Scientist: The target is the transcription repressor NadR from Dialister, possibly a single domain of it.

Target sequence: MNGEERREKIAHILKEKQGKVRGSELARQMHVSRQIIVGDMALLKARGLPVVSTPRGYYLTEQGGKGYRKTLVCCHDRRHTAEELEMIISAGGMVHNVSVEHEVYGTLTAGLEIRNRGDIQAFIERMKTKNAPLLSSMSGGIHSHLVETKEKEDMDRVEESLRKAGFLYEDRQVNL

Starting minibinder: SRIYLSDFSREDLLEMSEEEKIELLREFKRQGNYEDLYILGMFMSSQGSFRTFLDMPIFLENI

Co-folded model of the target and the binder:
């Protein structure tokens, strides 16, 4: 198998997996060294394949570095809002939005873009005004977040942390 | 007389112009009805009127 054939097979594997592939696994499948796989990824990136390289493997993204996304349905009272967001950030996630379901007006969504503790603080400060956010008053504490992580394993940690704290709602996850 | 968001269906809100919804926001603010104010604000956000949750409170303070 020449290098071009190998790179085509690697690209196919990355496209079909829709997840992370370890370099050691690719080396085994292609019957080459790990070092050859590193070079192959450099050449694939140079050709415009949107490969993201991580210590845990390789994956493709639509927008380079977008990572893994999942909607998590949560339930807790307002007192735990900062704790929930902190748990997500500490496990390596970011929070794009919040959504609640309204009986009459449907899904109500607001963007958050919480990436770090400073963003959490800004959000909490806004919630402290008389104009306090909708979350606790509309849904009995039920809300959802679009969460993003760099790796799938990070998302698993986010989910497990929230589950252990009792913050995940029992209904099935949207992407299960 | 007082106006409540529950006086309007989802279809009513979808048919209202942005300007009409803004006038309704002003009325809720004048009445001190912050519950309906924020529900309508989030409805408008879901329709694309606001980029983030932080933008909405700033807008609502200044109308």
């Amino acid at each position: 198998m020449n290098g071009e054939e190998r790179r085509e097979k690697i690209a196919h594997i990355l496209k079909e997996k829709q997840g992370k592939v370890r370099g050691s696994e690719l080396a085994r499948q292609m019957h080459v060294s790990r070092q050859i796989i590193v070079g192959d990824m450099a050449l694939l990136k140079a050709r415009g394949l949107p490969v993201v390289s991580t210590p845990r493997g390789y994956y493709l993204t639509e927008q380079g570095g977008k990572g893994y996304r999942k909607t998590l349905v949560c339930c807790h009272d307002r007192r735990h809002t900062a704790e929930e967001l902190e748990m997500i950030i500490s496990a390596g996630g970011m929070v794009h939005n919040v959504s609640v379901e309204h009986e009459v007006y449907g899904t109500l969504t607001a963007g958050l873009e919480i990436r770090n503790r400073g963003d959490i603080q800004a959000f909490i400060e806004r919630m402290k005004t008389k104009n306090a956010p909708l979350l606790s008053s509309m849904s009995g504490g039920i809300h959802s977040h679009l969460v993003e992580t760099k790796e799938k394993e990070d998302m698993d940690r986010v989910e497990e942390s929230l589950r252990k704290a009792g913050f995940l709602y029992e209904d099935r996850q949207v992407n299960l | 007389s007082r106006i409540y968001l529950s006086d309007f269906s989802r279809e009513d809100l979808l048919e209202m112009s942005e300007e009409e919804k803004i006038e309704l926001l002003r009325e809720f603010k004048r009445q001190g009805n912050y519950e309906d104010l924020y529900i309508l604000g989030m409805f408008m956000s879901s329709q694309g009127s606001f980029r983030t949750f932080l933008d909405m409170p700033i807008f609502l303070e200044n109308i």

Every structure and binding outcome here is computed, and none is measured.

What happens when the binder takes lysine 21 to leucine, glutamate 35 to lysine and phenylalanine 53 to tyrosine?

Colleague: It ranks about the same, so the starting design remains the baseline. Positions 21 and 35 make no lasting contact before or after. Tyr53 keeps the backbone hydrogen bond to target Gly111 and stays against Ala110, but loses Leu112 and Phe123.

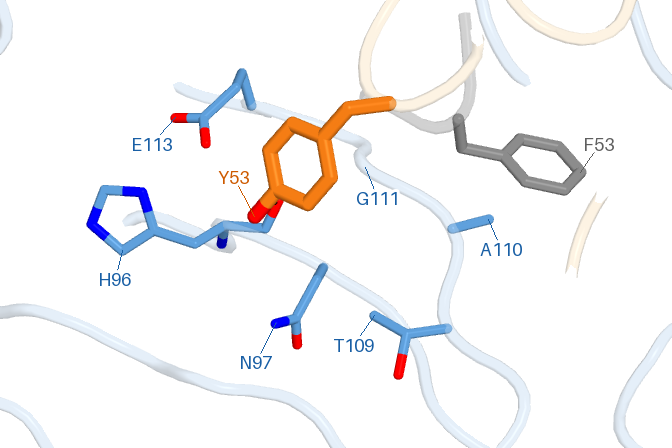
Phenylalanine 53 to tyrosine near target Ala110 and Gly111, with the old binder overlaid on the new pose (old side chain gray, new orange, target residues blue). Only one of the repeated predictions is pictured each time, with dashes for its possible hydrogen bonds; the text goes by what most predictions agree on, which may be fewer bonds.

Scientist: And serine 45 to alanine, phenylalanine 53 to tyrosine and proline 57 to valine?

Colleague: That candidate is predicted to bind far better and becomes the baseline. Ala45 trades a hydrogen bond to target Thr109 for contact with Ala110. Tyr53 keeps phenylalanine's partners and adds target Met127 and Leu135, while Val57 reaches target Lys130. Fuller hydrophobic burial may help, as may removing a proline from a helix, but no mutation can be credited alone.

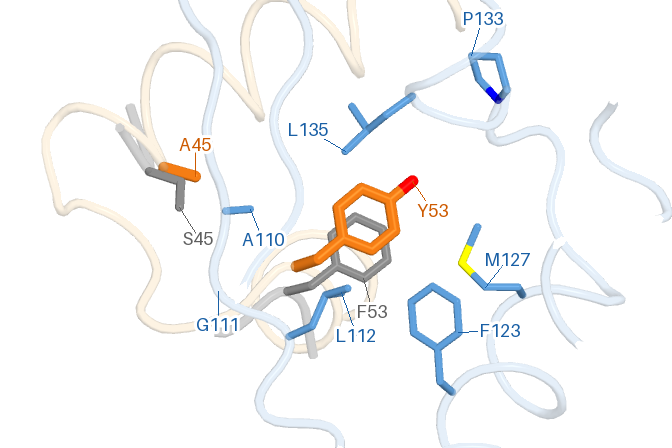
Phenylalanine 53 to tyrosine and serine 45 to alanine, with target Ala110, Phe123, Met127 and Leu135.

Scientist: What about serine 6 to tyrosine, phenylalanine 43 to isoleucine and isoleucine 58 to glutamate?

Colleague: They are predicted to be harmless, but aren't kept. Position 6 still grazes target Tyr105, and position 43 shifts from target Leu108 to Tyr105, which binder Ile39 leaves. Binder Glu58 and Asp55 form salt bridges with target Arg126, without a net gain.

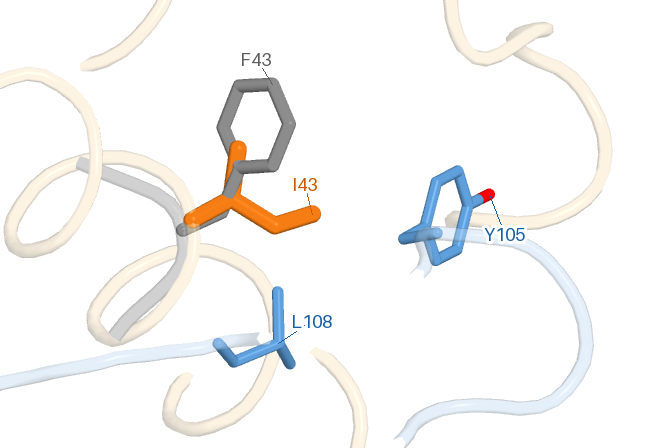
Phenylalanine 43 to isoleucine, with target Tyr105 and Leu108.

Scientist: Isoleucine 3 to valine, glutamate 35 to lysine and leucine 54 to methionine?

Colleague: The ranking hardly moves, and the baseline stays. Positions 3 and 35 remain off the interface. Position 54 exchanges target Arg126 for Ala122 and Phe123, apparently an even trade.

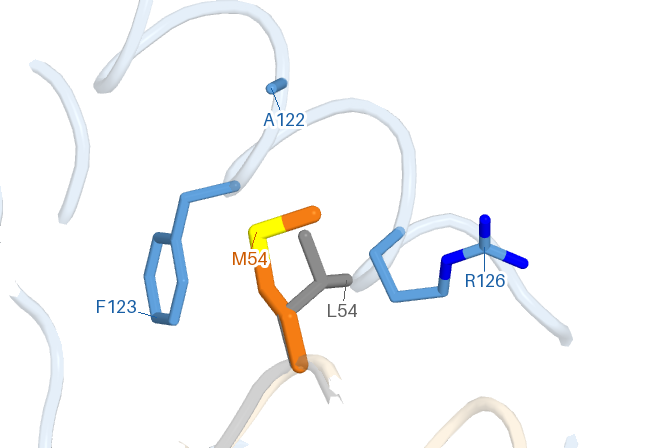
Leucine 54 to methionine, with target Ala122, Phe123 and Arg126.

Scientist: How does tyrosine 53 to isoleucine fare alone?

Colleague: It ranks about level, so tyrosine stays. Isoleucine gives up target Met127 and Leu135, adds Val98 and preserves the backbone bond to Gly111. This hydrophobic patch seems not to require an aromatic ring.

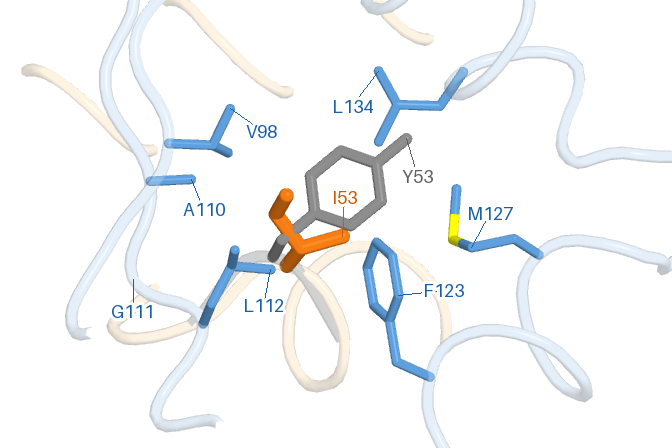
Tyrosine 53 to isoleucine, with target Val98, Ala110, Leu112 and Phe123.

Scientist: And lysine 21 to glutamine?

Colleague: The calculation favors it, and it joins the baseline. Lysine had no stable partner, whereas glutamine hydrogen-bonds to target Arg56. The backbone of binder Met16 also bonds to that arginine, and binder Glu18 forms salt bridges with target Lys20 and Arg22. Removing a positive charge plausibly lets the second helix approach this basic patch.

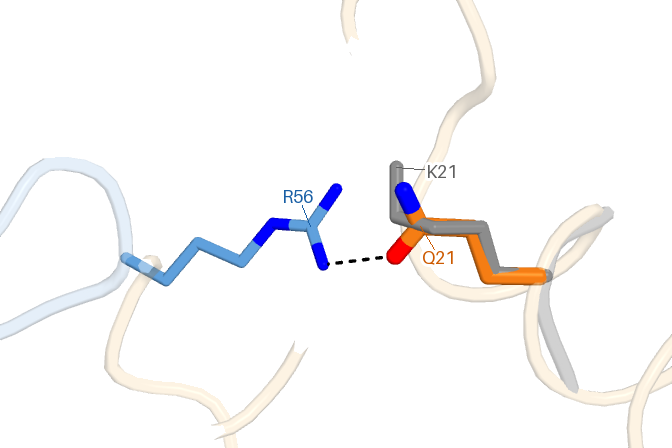
Lysine 21 to glutamine beside target Arg56, with the old binder overlaid on the new pose.

Scientist: What of leucine 5 to histidine, serine 49 to glutamate and glutamate 61 to arginine?

Colleague: That combination is predicted to bind far worse. His5 holds on to target Tyr105, but position 49 loses its hydrogen bond to target Arg56. Arg61 replaces a salt bridge to target Arg126 with a like charge nearby. Binder Glu18 loses its salt bridges too, so the damage may have several sources.

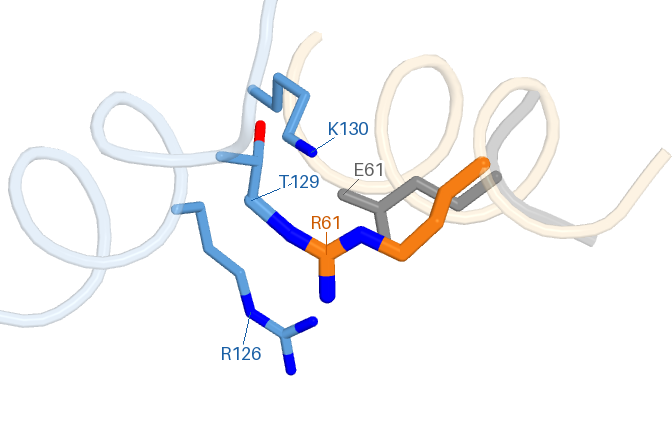
Glutamate 61 to arginine, with target Arg126, Thr129 and Lys130.

Scientist: How about glutamate 61 to aspartate?

Colleague: It is neither favored nor disfavored, and glutamate stays. The shorter acid pairs with target Lys130 instead of Arg126, suggesting that either basic neighbor will serve.

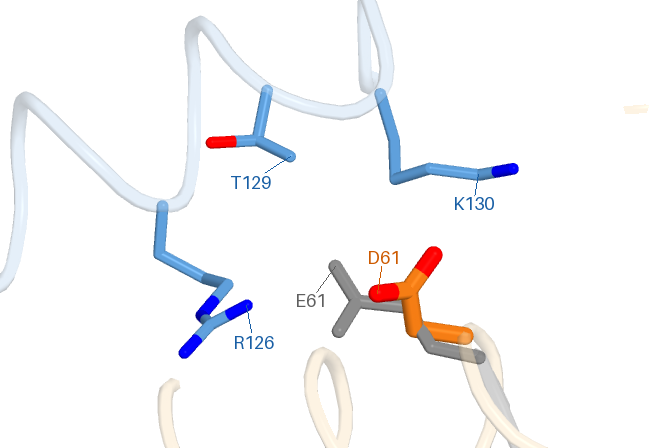
Glutamate 61 to aspartate, with target Arg126 and Lys130.

Scientist: Threonine 52 to tyrosine?

Colleague: This one ranks worse. Both side chains lie against target Gly111 and Glu113, but binder Ile39 now loses target Tyr105, and binder Gln47 loses contacts with target Arg56. A bulky ring in this loop may shift the neighboring helix.

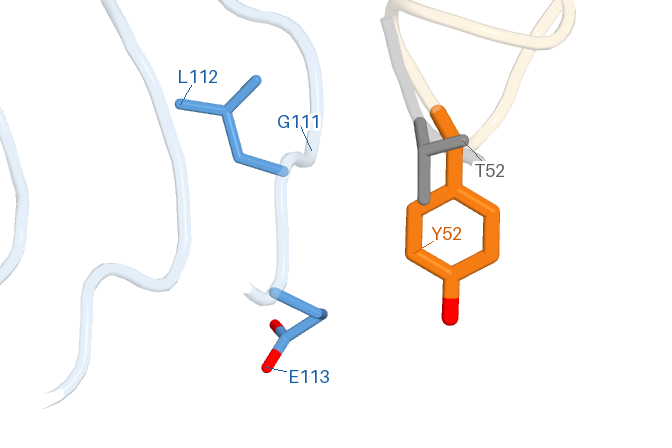
Threonine 52 to tyrosine, with target Gly111, Leu112 and Glu113.

Scientist: What comes of leucine 5 to isoleucine, methionine 42 to tryptophan and isoleucine 58 to tyrosine?

Colleague: Together they are predicted to be harmful. Contacts at positions 5 and 58 are unchanged, while Trp42 gains target Val98 and Val100 and loses Met138. Binder Glu18 and Gln21 lose links to the basic patch, which may outweigh anything the larger side chain adds.

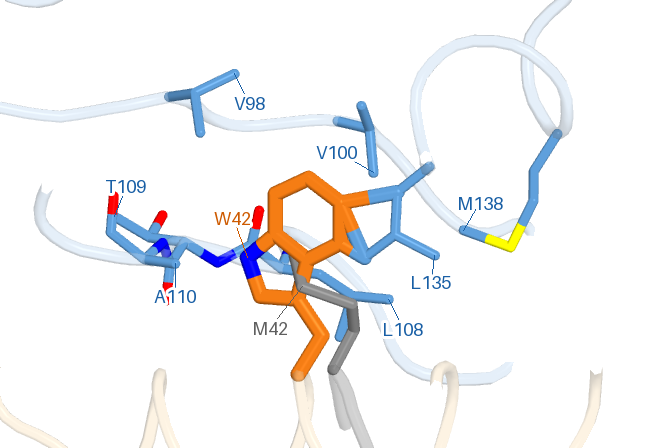
Methionine 42 to tryptophan, with target Val98, Val100, Leu108 and Leu135.

Scientist: And serine 6 to phenylalanine, serine 46 to valine and arginine 51 to threonine?

Colleague: The calculation strongly disfavors them. Position 6 remains marginal. Val46 rests against target Leu108 and Thr109 but lacks serine's hydrogen bonds to the Thr109 backbone. Thr51 keeps target Tyr59, yet loses the Gly111 backbone bond and Glu113 salt bridge. Nonpolar contact seems a poor substitute for pairing with this strand's edge.

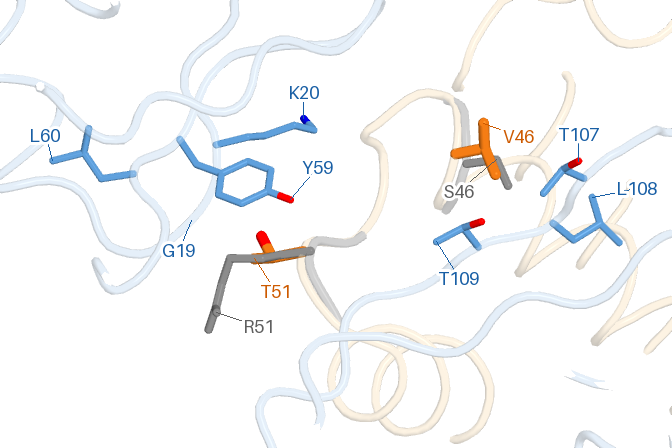
Arginine 51 to threonine and serine 46 to valine, with target Tyr59, Leu108 and Thr109.

Scientist: Alanine 45 to glutamine, isoleucine 58 to leucine and glutamate 61 to arginine?

Colleague: That candidate ranks far worse. Gln45 still meets target Ala110, but binder Ser46 and Arg51 lose their backbone pairing with the target strand, perhaps because the longer side chain wedges them away. Positions 58 and 61 also leave the interface, so the lost salt bridge to target Arg126 may contribute.

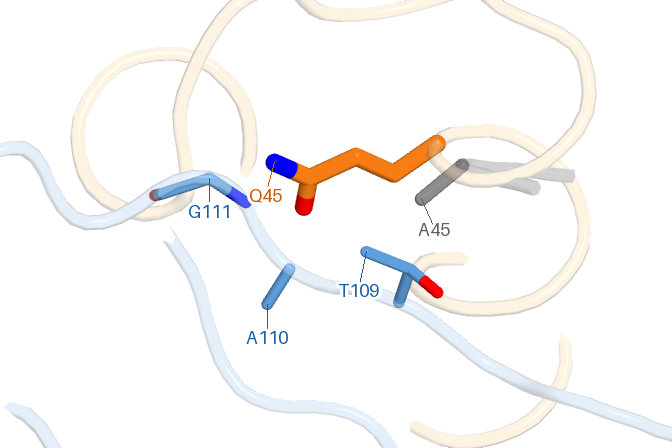
Alanine 45 to glutamine, with target Thr109, Ala110 and Gly111.

Scientist: What does phenylalanine 8 to tyrosine do?

Colleague: It is predicted to be harmless, though it isn't carried forward. This residue bonds to target Tyr105 through its backbone, which either side chain allows.

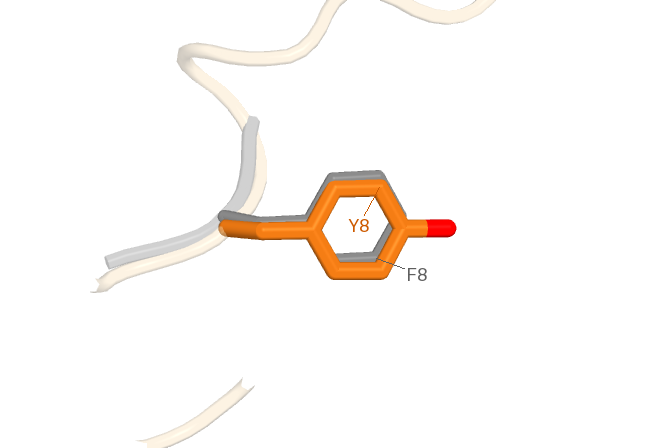
Phenylalanine 8 to tyrosine, with no target residue close enough to draw.

Scientist: And leucine 5 to tyrosine, glutamate 18 to tryptophan and arginine 51 to leucine?

Colleague: Predicted binding is far worse. Tyr5 adds target His102 and Val104, but Trp18 abandons the basic patch, and Leu51 only brushes target Gly111. Hydrogen bonds to target Arg56 disappear as well. Neither hydrophobic replacement can form the old salt bridges, a likely part of the cost.

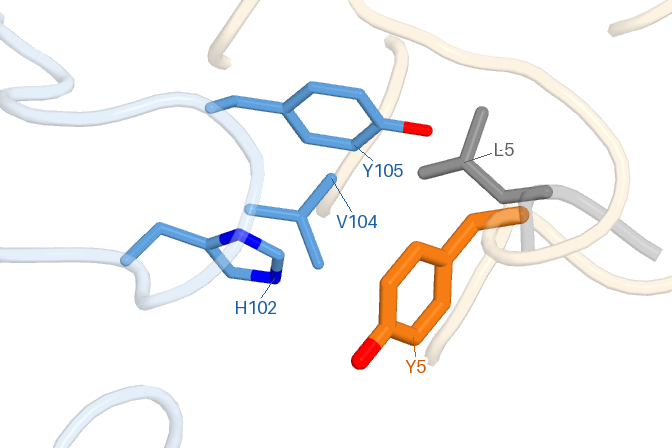
Leucine 5 to tyrosine, with target His102, Val104 and Tyr105.

Scientist: Leucine 5 to lysine, by itself?

Colleague: It is predicted to bind worse. Leucine lies against target Tyr105 and bonds to it through the backbone, and lysine does neither. Histidine, isoleucine and tyrosine all keep both contacts, so the flexible, charged chain probably prefers water.

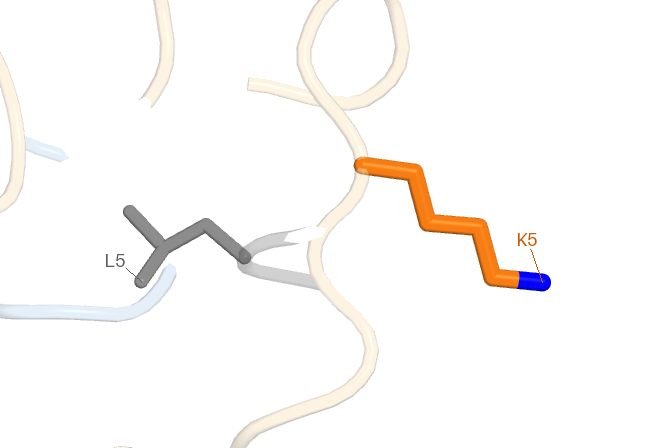
Leucine 5 to lysine, with the old binder overlaid on the new pose and no target residue close enough to draw.

Scientist: What about arginine 10 to glutamine, glycine 48 to serine and arginine 51 to lysine?

Colleague: The set is disfavored by the calculation. Gln10 swaps packing against target Tyr105 for a bond to its backbone. Ser48 loses glycine's faint contacts around target Arg56, Lys51 merely skims target Gly111, and binder Glu18 loses its salt bridges. The loop may need glycine's flexibility, but that isn't isolated here.

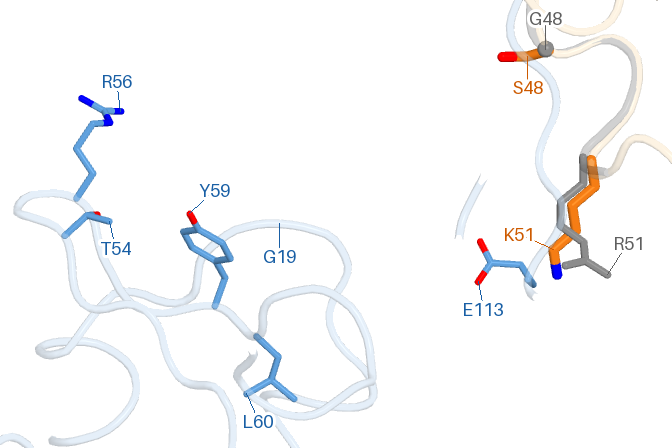
Arginine 51 to lysine and glycine 48 to serine, with target Arg56, Tyr59 and Glu113.

Scientist: And alanine 45 to serine, arginine 51 to lysine and tyrosine 53 to phenylalanine?

Colleague: They rank level with the baseline, which stays. Ser45 keeps target Ala110 and bonds to Thr109. Lys51 loses target Gly111 and Glu113, but holds Tyr59 and bonds to the Leu60 backbone. Phe53 retains the hydrophobic contacts without tyrosine's bond to target Pro133. Binder Arg51 thus appears replaceable in some settings.

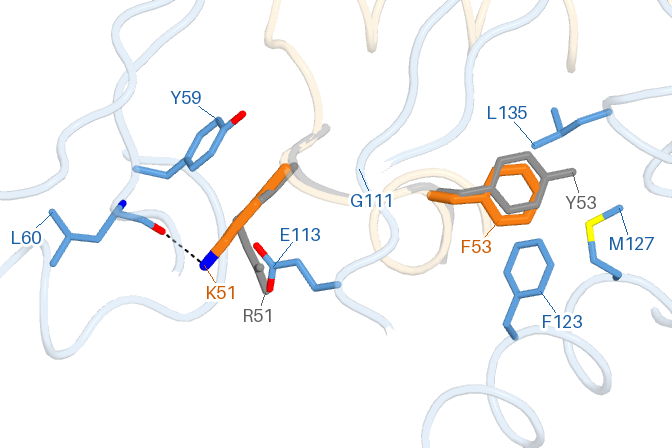
Tyrosine 53 to phenylalanine and arginine 51 to lysine, with target Tyr59, Leu60, Phe123 and Met127.

Scientist: Serine 6 to methionine, leucine 13 to tyrosine and arginine 51 to asparagine?

Colleague: These are predicted to be very harmful. Met6 leaves target Tyr105, and Tyr13 scarcely reaches it. Asn51 loses target Tyr59, Glu113 and the backbone bond to Gly111, while binder Glu18 and Gln21 lose contacts at the basic patch. Several anchors loosen together, so the blame can't be assigned to one mutation.

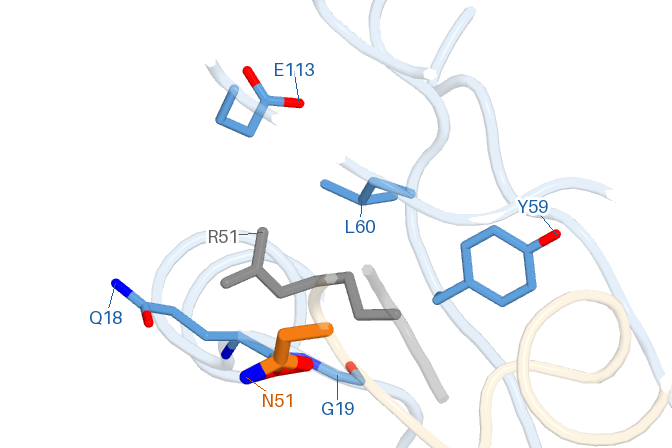
Arginine 51 to asparagine, with target Tyr59, Leu60 and Glu113.

Scientist: Which design comes out best overall?

Colleague: The one carrying serine 45 to alanine, phenylalanine 53 to tyrosine, proline 57 to valine and lysine 21 to glutamine. It is predicted to bind far better than the start, with a confidently modelled interface.

Final sequence: SRIYLSDFSREDLLEMSEEEQIELLREFKRQGNYEDLYILGMFMASQGSFRTYLDMVIFLENI

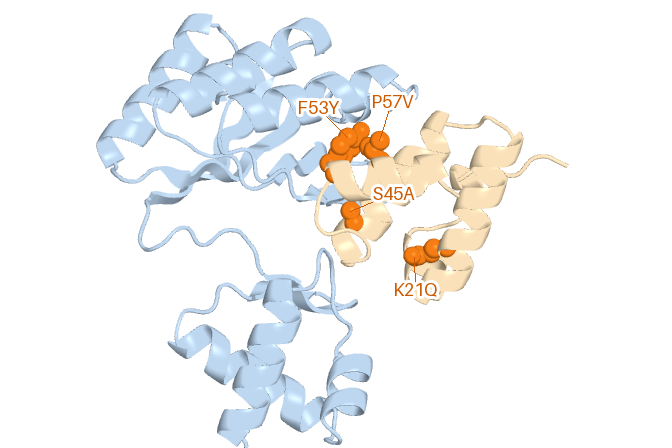
The final complex, with the target pale blue, the binder pale orange and the mutated side chains as orange spheres.

Scientist: So what does this target want from a binder?

Colleague: The predictions favor backbone pairing with target Thr109 and Gly111 through binder positions 46, 51 and 53. That goes with serine at 46, a long basic residue at 51, most dependably arginine, and a small alanine or serine at 45.

They also favor hydrophobic cover: binder Met42 near target Leu108 and Leu135, tyrosine, phenylalanine or isoleucine at 53 against target Phe123, and binder Leu5 and Leu13 around target Tyr105. For the basic patches, they prefer binder Glu18 and Gln21 facing target Lys20, Arg22 and Arg56, and an acid at 61 facing target Arg126 or Lys130.

On the binder, single mutations argue against lysine at 5 or 21 and tyrosine at 52. Glutamine at 45, valine at 46, uncharged residues at 51 and arginine at 61 also look worth avoiding, though they are disfavored only in combination with other mutations.